Scientist: What surface does the binder cover on this lipocalin-like domain-containing protein from Enhygromyxa salina? It is a 65-residue minibinder, and these are the sequences.

Target: MSAPLLGCWEAVSLVLSIDGEAIHPLGLHPRGQLIYTGPVGGGGESRMSVQVMAAQRSSFASGDMRVASAAEFQAAFETCISYFGSYEIDLDRQIVRHRIEASAFPNWTGKIETRAYRFVDGLLELRAPPERFAGREVVAVATWRAR

Starting binder: MTKEEKLKKLRRELLKQLEKEIRKFWGIFLNGGHISPEEKKAFEELLKENDKKLKEKEKKILEED

The predicted pose of the binder on its target:
Amino acid sequence: MSAPLLGCWEAVSLVLSIDGEAIHPLGLHPRGQLIYTGPVGGGGESRMSVQVMAAQRSSFASGDMRVASAAEFQAAFETCISYFGSYEIDLDRQIVRHRIEASAFPNWTGKIETRAYRFVDGLLELRAPPERFAGREVVAVATWRAR
Amino acid sequence: MTKEEKLKKLRRELLKQLEKEIRKFWGIFLNGGHISPEEKKAFEELLKENDKKLKEKEKKILEED
Repeated sequence: MSAPLLGCWEAVSLVLSIDGEAIHPLGLHPRGQLIYTGPVGGGGESRMSVQVMAAQRSSFASGDMRVASAAEFQAAFETCISYFGSYEIDLDRQIVRHRIEASAFPNWTGKIETRAYRFVDGLLELRAPPERFAGREVVAVATWRAR
Repeated sequence: MTKEEKLKKLRRELLKQLEKEIRKFWGIFLNGGHISPEEKKAFEELLKENDKKLKEKEKKILEED
């Protein structure tokens, strides 16, 4: 079987589902790119990179970062996802695992993320494992289109 | 709109009010990975407060005639 995830993918949506109701923490039309390269099977050449930006992001008031406010930095930081590393695919279970080498959020460095993947009408769906919080089922789902 | 349709719309709208606050819960929203006990507790409190607000507003809809 060839490498089904290889290539460059453009973000379509990023959804947080809470008991089946979709909300969009980064807006309805986030801008993002997901890249998988290298040989299938998780060798050192199997690389991934992802960036997602909120649909609406305010510019800083000044190009001089030394005068930017804490609120401006927080808004920019919390509307941007960026990390890269290696990956492995389990073709039988349709699971991809991302091994994060570096992330804009430093607490993710060294973590392994598991995603179920599937193709729906030519779109790639990456689905986080469901978790429960206060009796509610919460699932993060990102949907991607090939470039 | 029926009461049922009003209730469904209300539930969706109250969850949408959480969209920006949820950006602060990276372990839940973006990673699907492990969340710290402190982050989990804070997120559960956010959901419980949202549910309390929802129940108060649902009561008003059910009392409409």

Colleague: It covers a patch of strands, loops and short helices. Its first helix lies across target P25, F77 and W108, while its second helix and the connecting loop surround target F133. All structures and outcomes here are computed, so they predict binding without measuring it.

Scientist: What happens in the first trial, with binder mutations I28W, I35V and F43H?

Colleague: The calculation strongly disfavors them. All three original side chains touch target F133, and the variant has no reliable placement. Reshaping that hydrophobic cluster may be the cause.

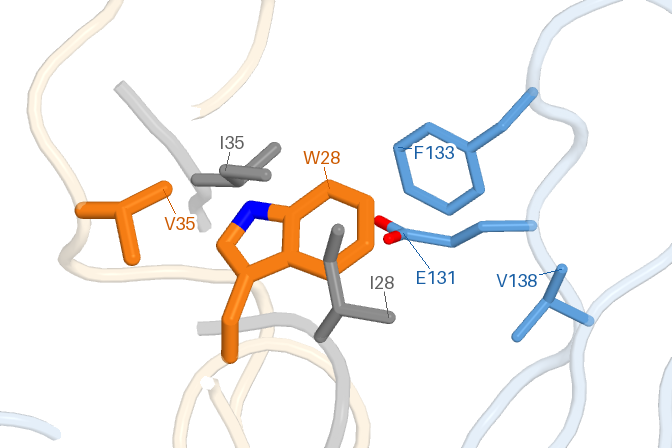
I28W and I35V overlaid on the earlier pose near target F133 and V138, with old side chains gray, new ones orange and target residues blue. Each close-up shows one of several predicted models, with close polar atoms joined by dashes; the description keeps to bonds found in a majority of the models.

Scientist: And E19Y, N31G and L47K?

Colleague: Predicted binding is far worse. Originally, binder E19 hydrogen-bonds to target H24's backbone, N31 touches target E113, and L47 meets target F133. The new pose is too uncertain to show what replaces those contacts.

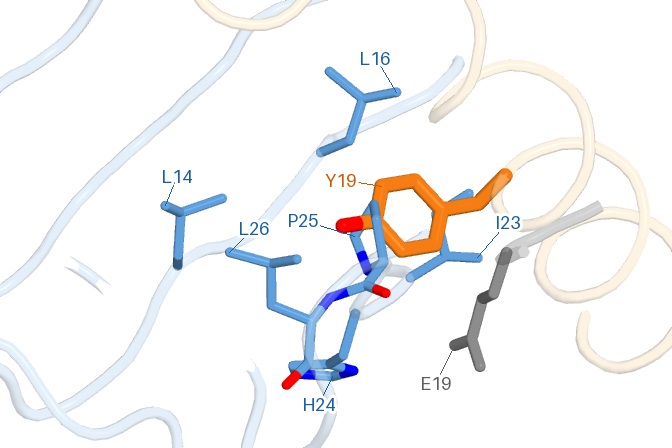
E19Y overlaid on the earlier pose, near target I23, H24 and P25.

Scientist: How about I22Q, F29W and N31W?

Colleague: They are predicted to be highly deleterious. Binder W31 reaches target I81, Y83 and W144, but W29 leaves target L14, P25 and L26 for L16 and V138. Binder R23 also loses target E78 and T79. The bulky rings may gain contacts by displacing the helix.

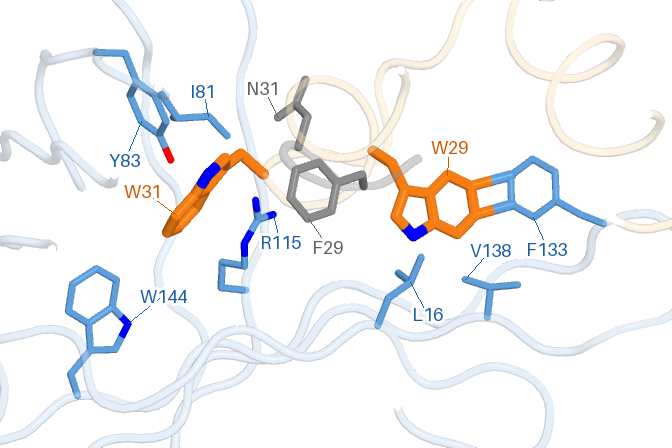
N31W and F29W near target L16, Y83 and W144.

Scientist: What do E19N, F29S and E44N do?

Colleague: This variant is predicted to bind worse. Binder N19 lacks the bond to target H24, and little S29 retains only target P25. N44 still bonds to target A134's backbone, so the trouble plausibly lies in the first helix.

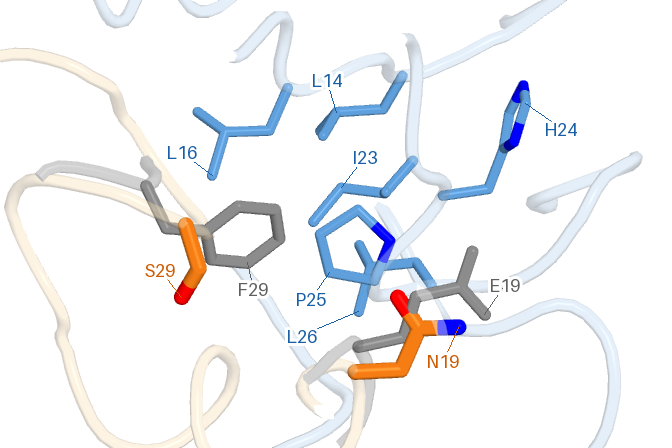
F29S and E19N near target L14, H24 and P25.

Scientist: And R12N, E19M and W26N?

Colleague: The calculation disfavors them. Binder position 12 loses a marginal contact, and M19 stays against target H24 but cannot hydrogen-bond through its side chain as glutamate did. N26 keeps target F105 and W108 while giving up F77 and E78.

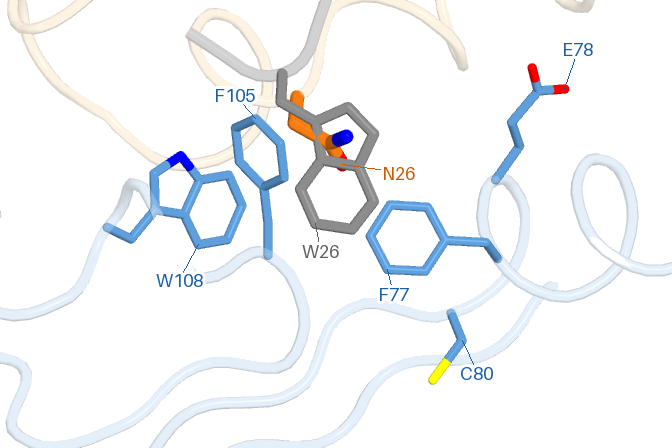
W26N near target F77, F105 and W108.

Scientist: What about W26V, N31K and G33H?

Colleague: Predicted binding is worse. Binder V26 moves from the target's aromatic patch to P25 and L26, and I28 loses target F133. K31 adds target W108 and H33 settles against target E131, apparently without compensating.

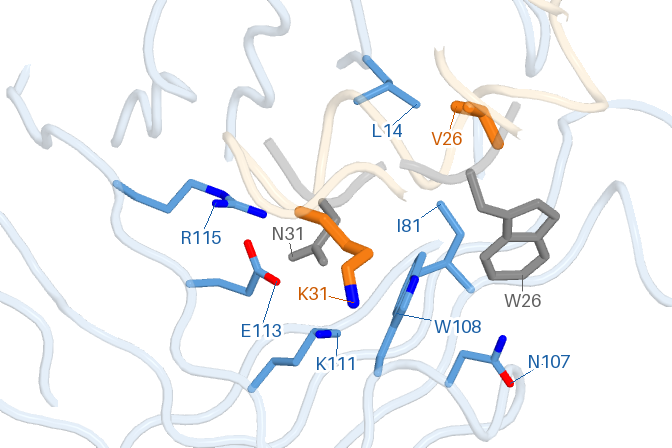
N31K and W26V near target I81, W108 and E113.

Scientist: How do R23E, F43Y and L47I fare?

Colleague: They are strongly disfavored by the calculation, with no dependable pose. Binder R23 donated a hydrogen bond to target P25's backbone; glutamate cannot, and might repel target E78. The other mutations both alter neighbors of target F133.

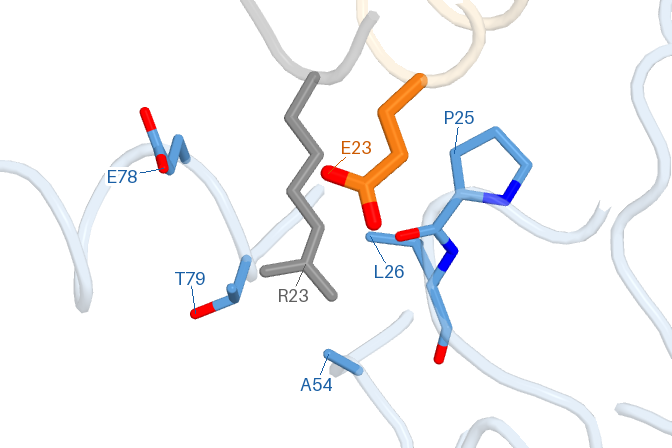
R23E overlaid on the earlier pose, near target P25, E78 and T79.

Scientist: And E19K, I22A and R23K?

Colleague: That combination is predicted to bind much worse. Binder K19 bonds to target A22 instead of H24, and A22 of the binder only grazes the target. K23 loses the bond to target P25, suggesting that positive charge alone cannot replace arginine's reach and geometry.

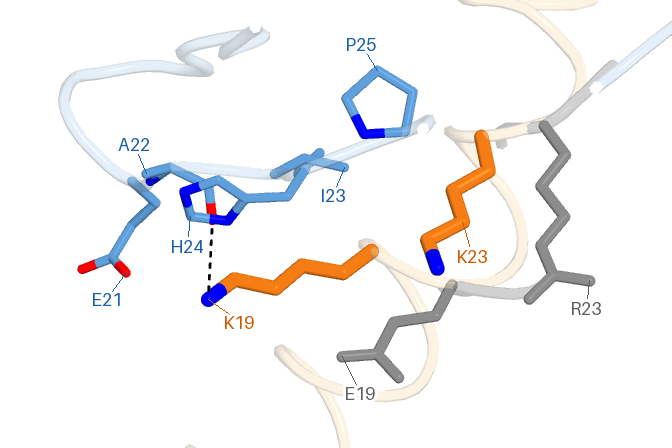
R23K and E19K near target A22, H24 and P25, with the old binder overlaid on the new pose.

Scientist: What comes of W26A, F29Y and I35M?

Colleague: They are predicted to be roughly neutral, so the start remains the best design so far. Binder A26 sheds target F77 and E78, while Y29 gains a backbone hydrogen bond with target R115, and M35 retains target F133. Gains may offset losses, but W26 appears replaceable here.

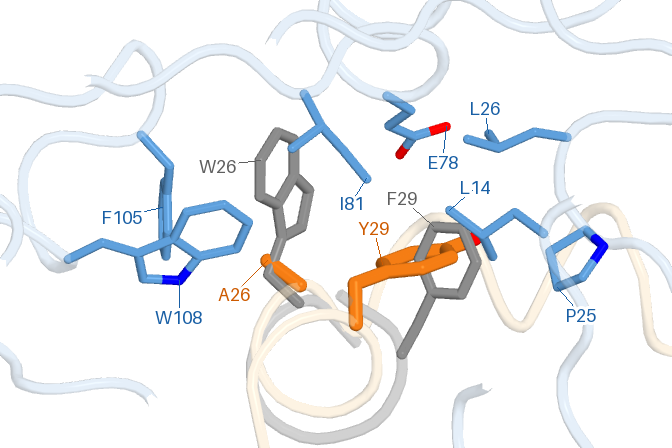
F29Y and W26A near target P25, I81 and W108.

Scientist: And R12K, E19D and F43V?

Colleague: Predicted binding is far worse, and the placement is unreliable. Binder R12 only brushed target E21, so likelier causes are the shorter aspartate missing target H24 or valine covering less of target F133.

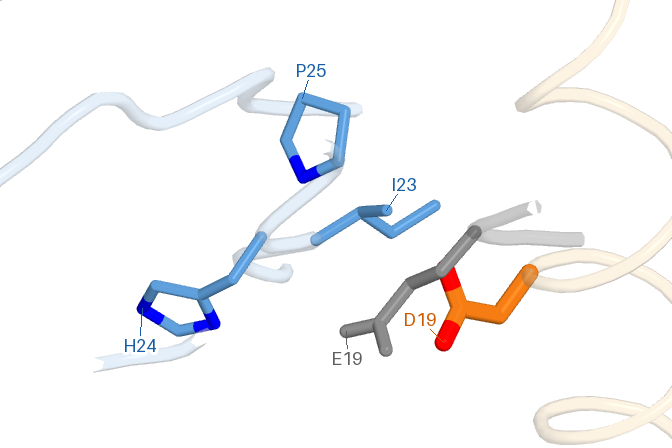
E19D near target I23, H24 and P25.

Scientist: What about N31S, F43L and L47I?

Colleague: These are predicted to be deleterious. Binder S31 hardly reaches target E113. L43 keeps target F133, but I47 shifts to target A134 and R136, and binder I28 also loses F133. Hydrophobicity may not suffice without the matching shape.

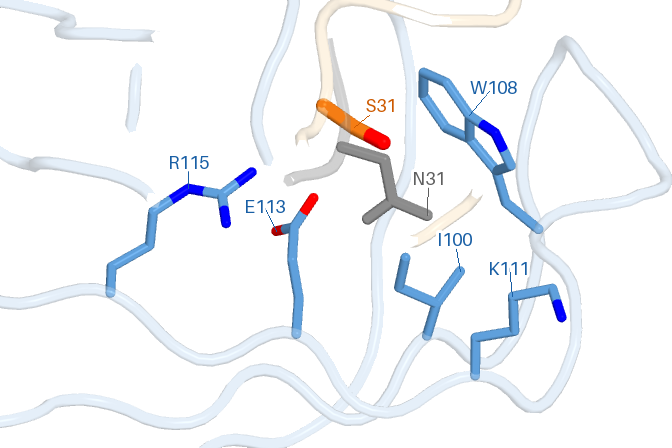
N31S near target W108, E113 and R115.

Scientist: And R23H, K40W and E44F?

Colleague: The calculation disfavors them heavily and settles on no trustworthy pose. They replace the binder residues that bond to the backbones of target P25 and A134, and put a large ring where K40 touched target F133.

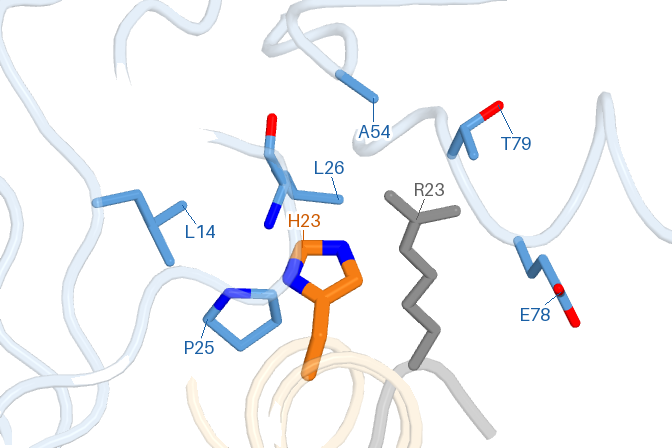
R23H overlaid on the earlier pose, near target P25, E78 and T79.

Scientist: How do L30M, F43E and E44T turn out?

Colleague: Binding is predicted to be much worse, again with an uncertain pose. Binder L30 sat against target I81 and W108, and E44 bonded to target A134. A charge replacing F43 beside target F133 is a plausible cost, though nothing isolates it.

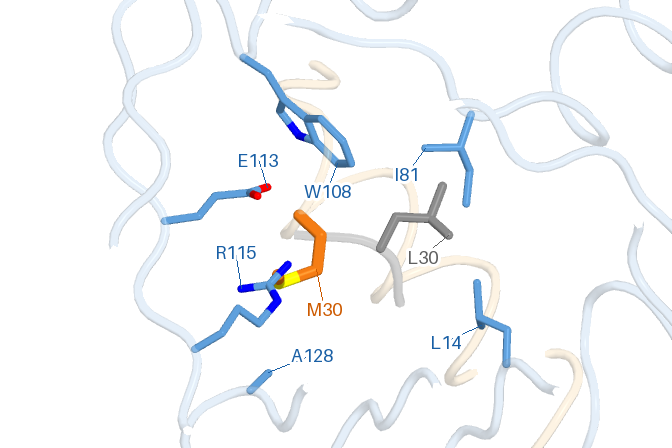
L30M overlaid on the earlier pose, near target I81, W108 and R115.

Scientist: What about I22V, G32P and K40R?

Colleague: They are favored by the calculation and carried forward as the best design so far. Binder V22 keeps target L16. Where glycine made little contact, P32 nestles against target A128, E131, F133 and A140. R40 adds a salt bridge to target E131 and a bond to R132's backbone. Binder N31 now bonds to target E113 and R115, perhaps because proline stiffens the loop.

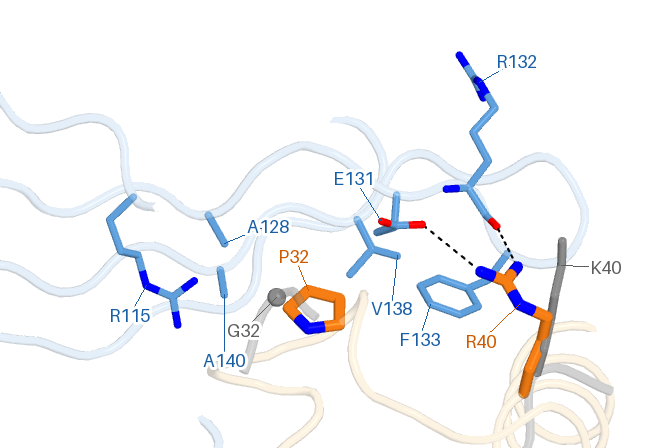
G32P and K40R near target E131, R132 and F133.

Scientist: On that design, what do L18I, L30A and E44D do?

Colleague: Their predicted effect is about neutral, and they are not kept. Binder position 18 was peripheral already. A30 trades target L14 and I81 for W108 but retains its backbone bond with R115, and D44 still bonds to target A134. Preserving those bonds may explain the tolerance.

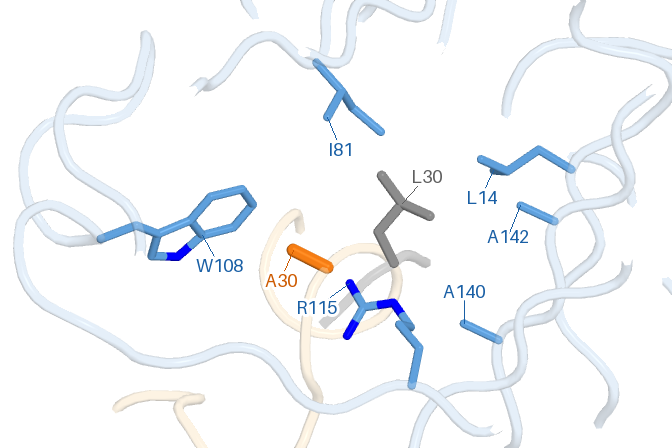
L30A near target I81, W108 and R115.

Scientist: And R23H, W26F and G27W?

Colleague: They are predicted to bind far worse. Binder H23 loses the bond to target P25. W27 takes up target F105 and W108, while F26 shifts toward target P25 and L26. Binder F29 loses target L14 and P25, which may reflect crowding.

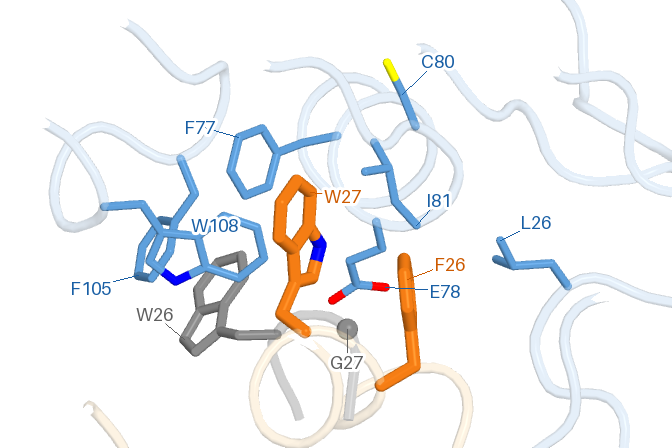
W26F and G27W near target F77, F105 and W108, with the old binder overlaid on the new pose.

Scientist: What about N31Y, G33K and F43N?

Colleague: The predicted effect is severely deleterious, with no credible pose. Binder G33 had little contact, but the other mutations remove N31's amide, bonded to target E113 and R115, and F43's ring beside target F133.

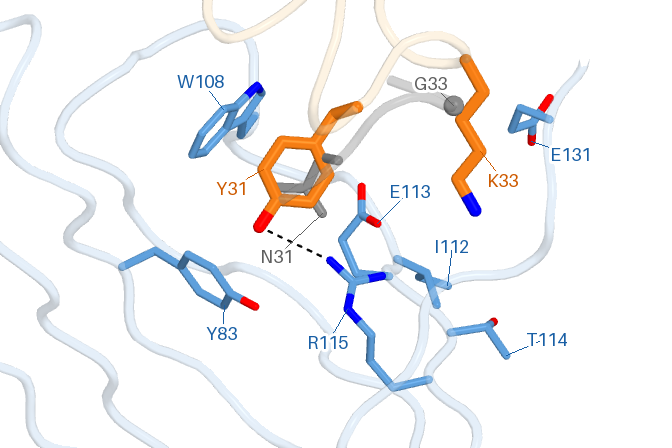
N31Y and G33K near target E113, R115 and E131.

Scientist: And G27H, F29Y and G33E?

Colleague: This variant is predicted to bind better, and becomes the best design so far. Binder H27 meets target F105 and W108, where glycine offered almost nothing, and E33 adds hydrogen bonds to target T114, including its backbone. Y29 retains only target L16, so the former glycine sites may supply the gain, though the mutations come together.

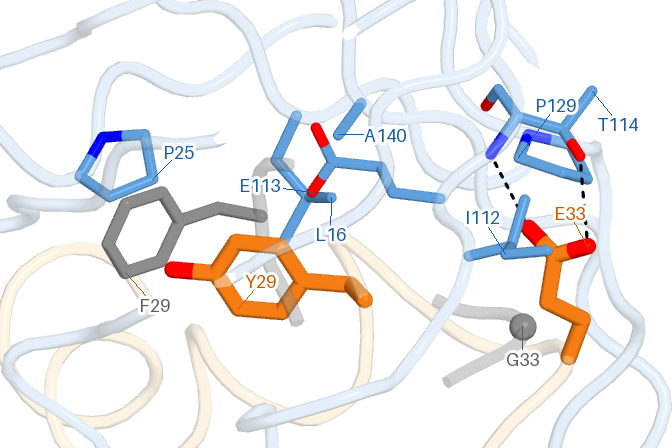
F29Y and G33E near target L16 and T114, with the old binder overlaid on the new pose.

Scientist: From there, what do L15Q, H34R and E39Q do?

Colleague: The calculation disfavors them, so they are dropped. Binder Q15 exchanges target I18 and E21 for I23 and a bond to A22. R34 keeps the bond to target I112's backbone, and Q39 loses only a faint contact. Binder N31 loses its bond to target R115, which may contribute.

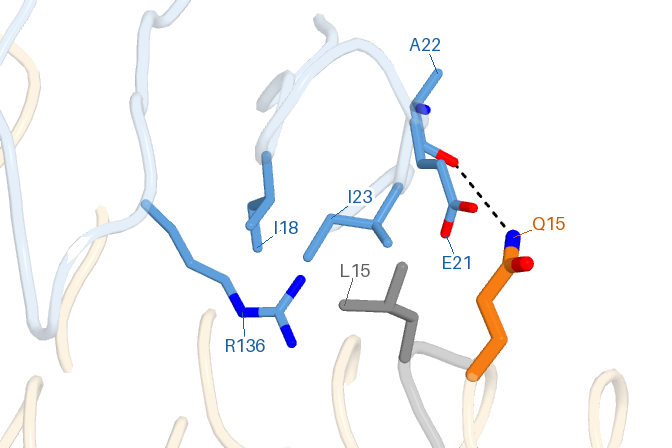
L15Q near target I18, E21 and A22.

Scientist: Which design is best overall?

Colleague: The one carrying I22V, G27H, F29Y, G32P, G33E and K40R. It is predicted to bind far better than the start, with a confidently modelled interface.

Final binder: MTKEEKLKKLRRELLKQLEKEVRKFWHIYLNPEHISPEERKAFEELLKENDKKLKEKEKKILEED

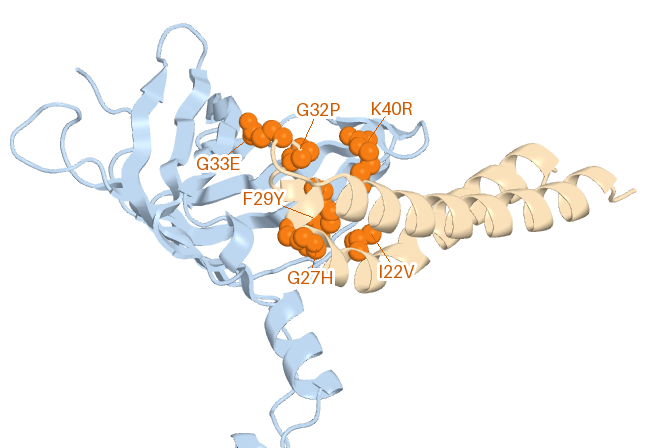
The final complex, with the target pale blue, the binder pale orange and changed side chains as orange spheres.

Scientist: So what does this target want from a binder?

Colleague: The predictions favor hydrophobic side chains around target F133, from binder I28, I35, F43 and L47. They favor hydrogen bonds to the target's backbone: E19 to H24, R23 to P25, R40 to R132, and an acid at 44 to A134. In the binder's loop, they favor N31 near target E113 and R115, proline at 32 and glutamate at 33. Rings at 26 and 27 suit target F105 and W108, although 26 and 30 tolerate alanine in some combinations.

Every variant replacing binder E19, R23 or F43 is predicted to bind worse, as are those with large aromatics at 31 or tryptophan at 27 to 29. Those changes look best avoided, though each comes with other mutations and none takes the blame alone.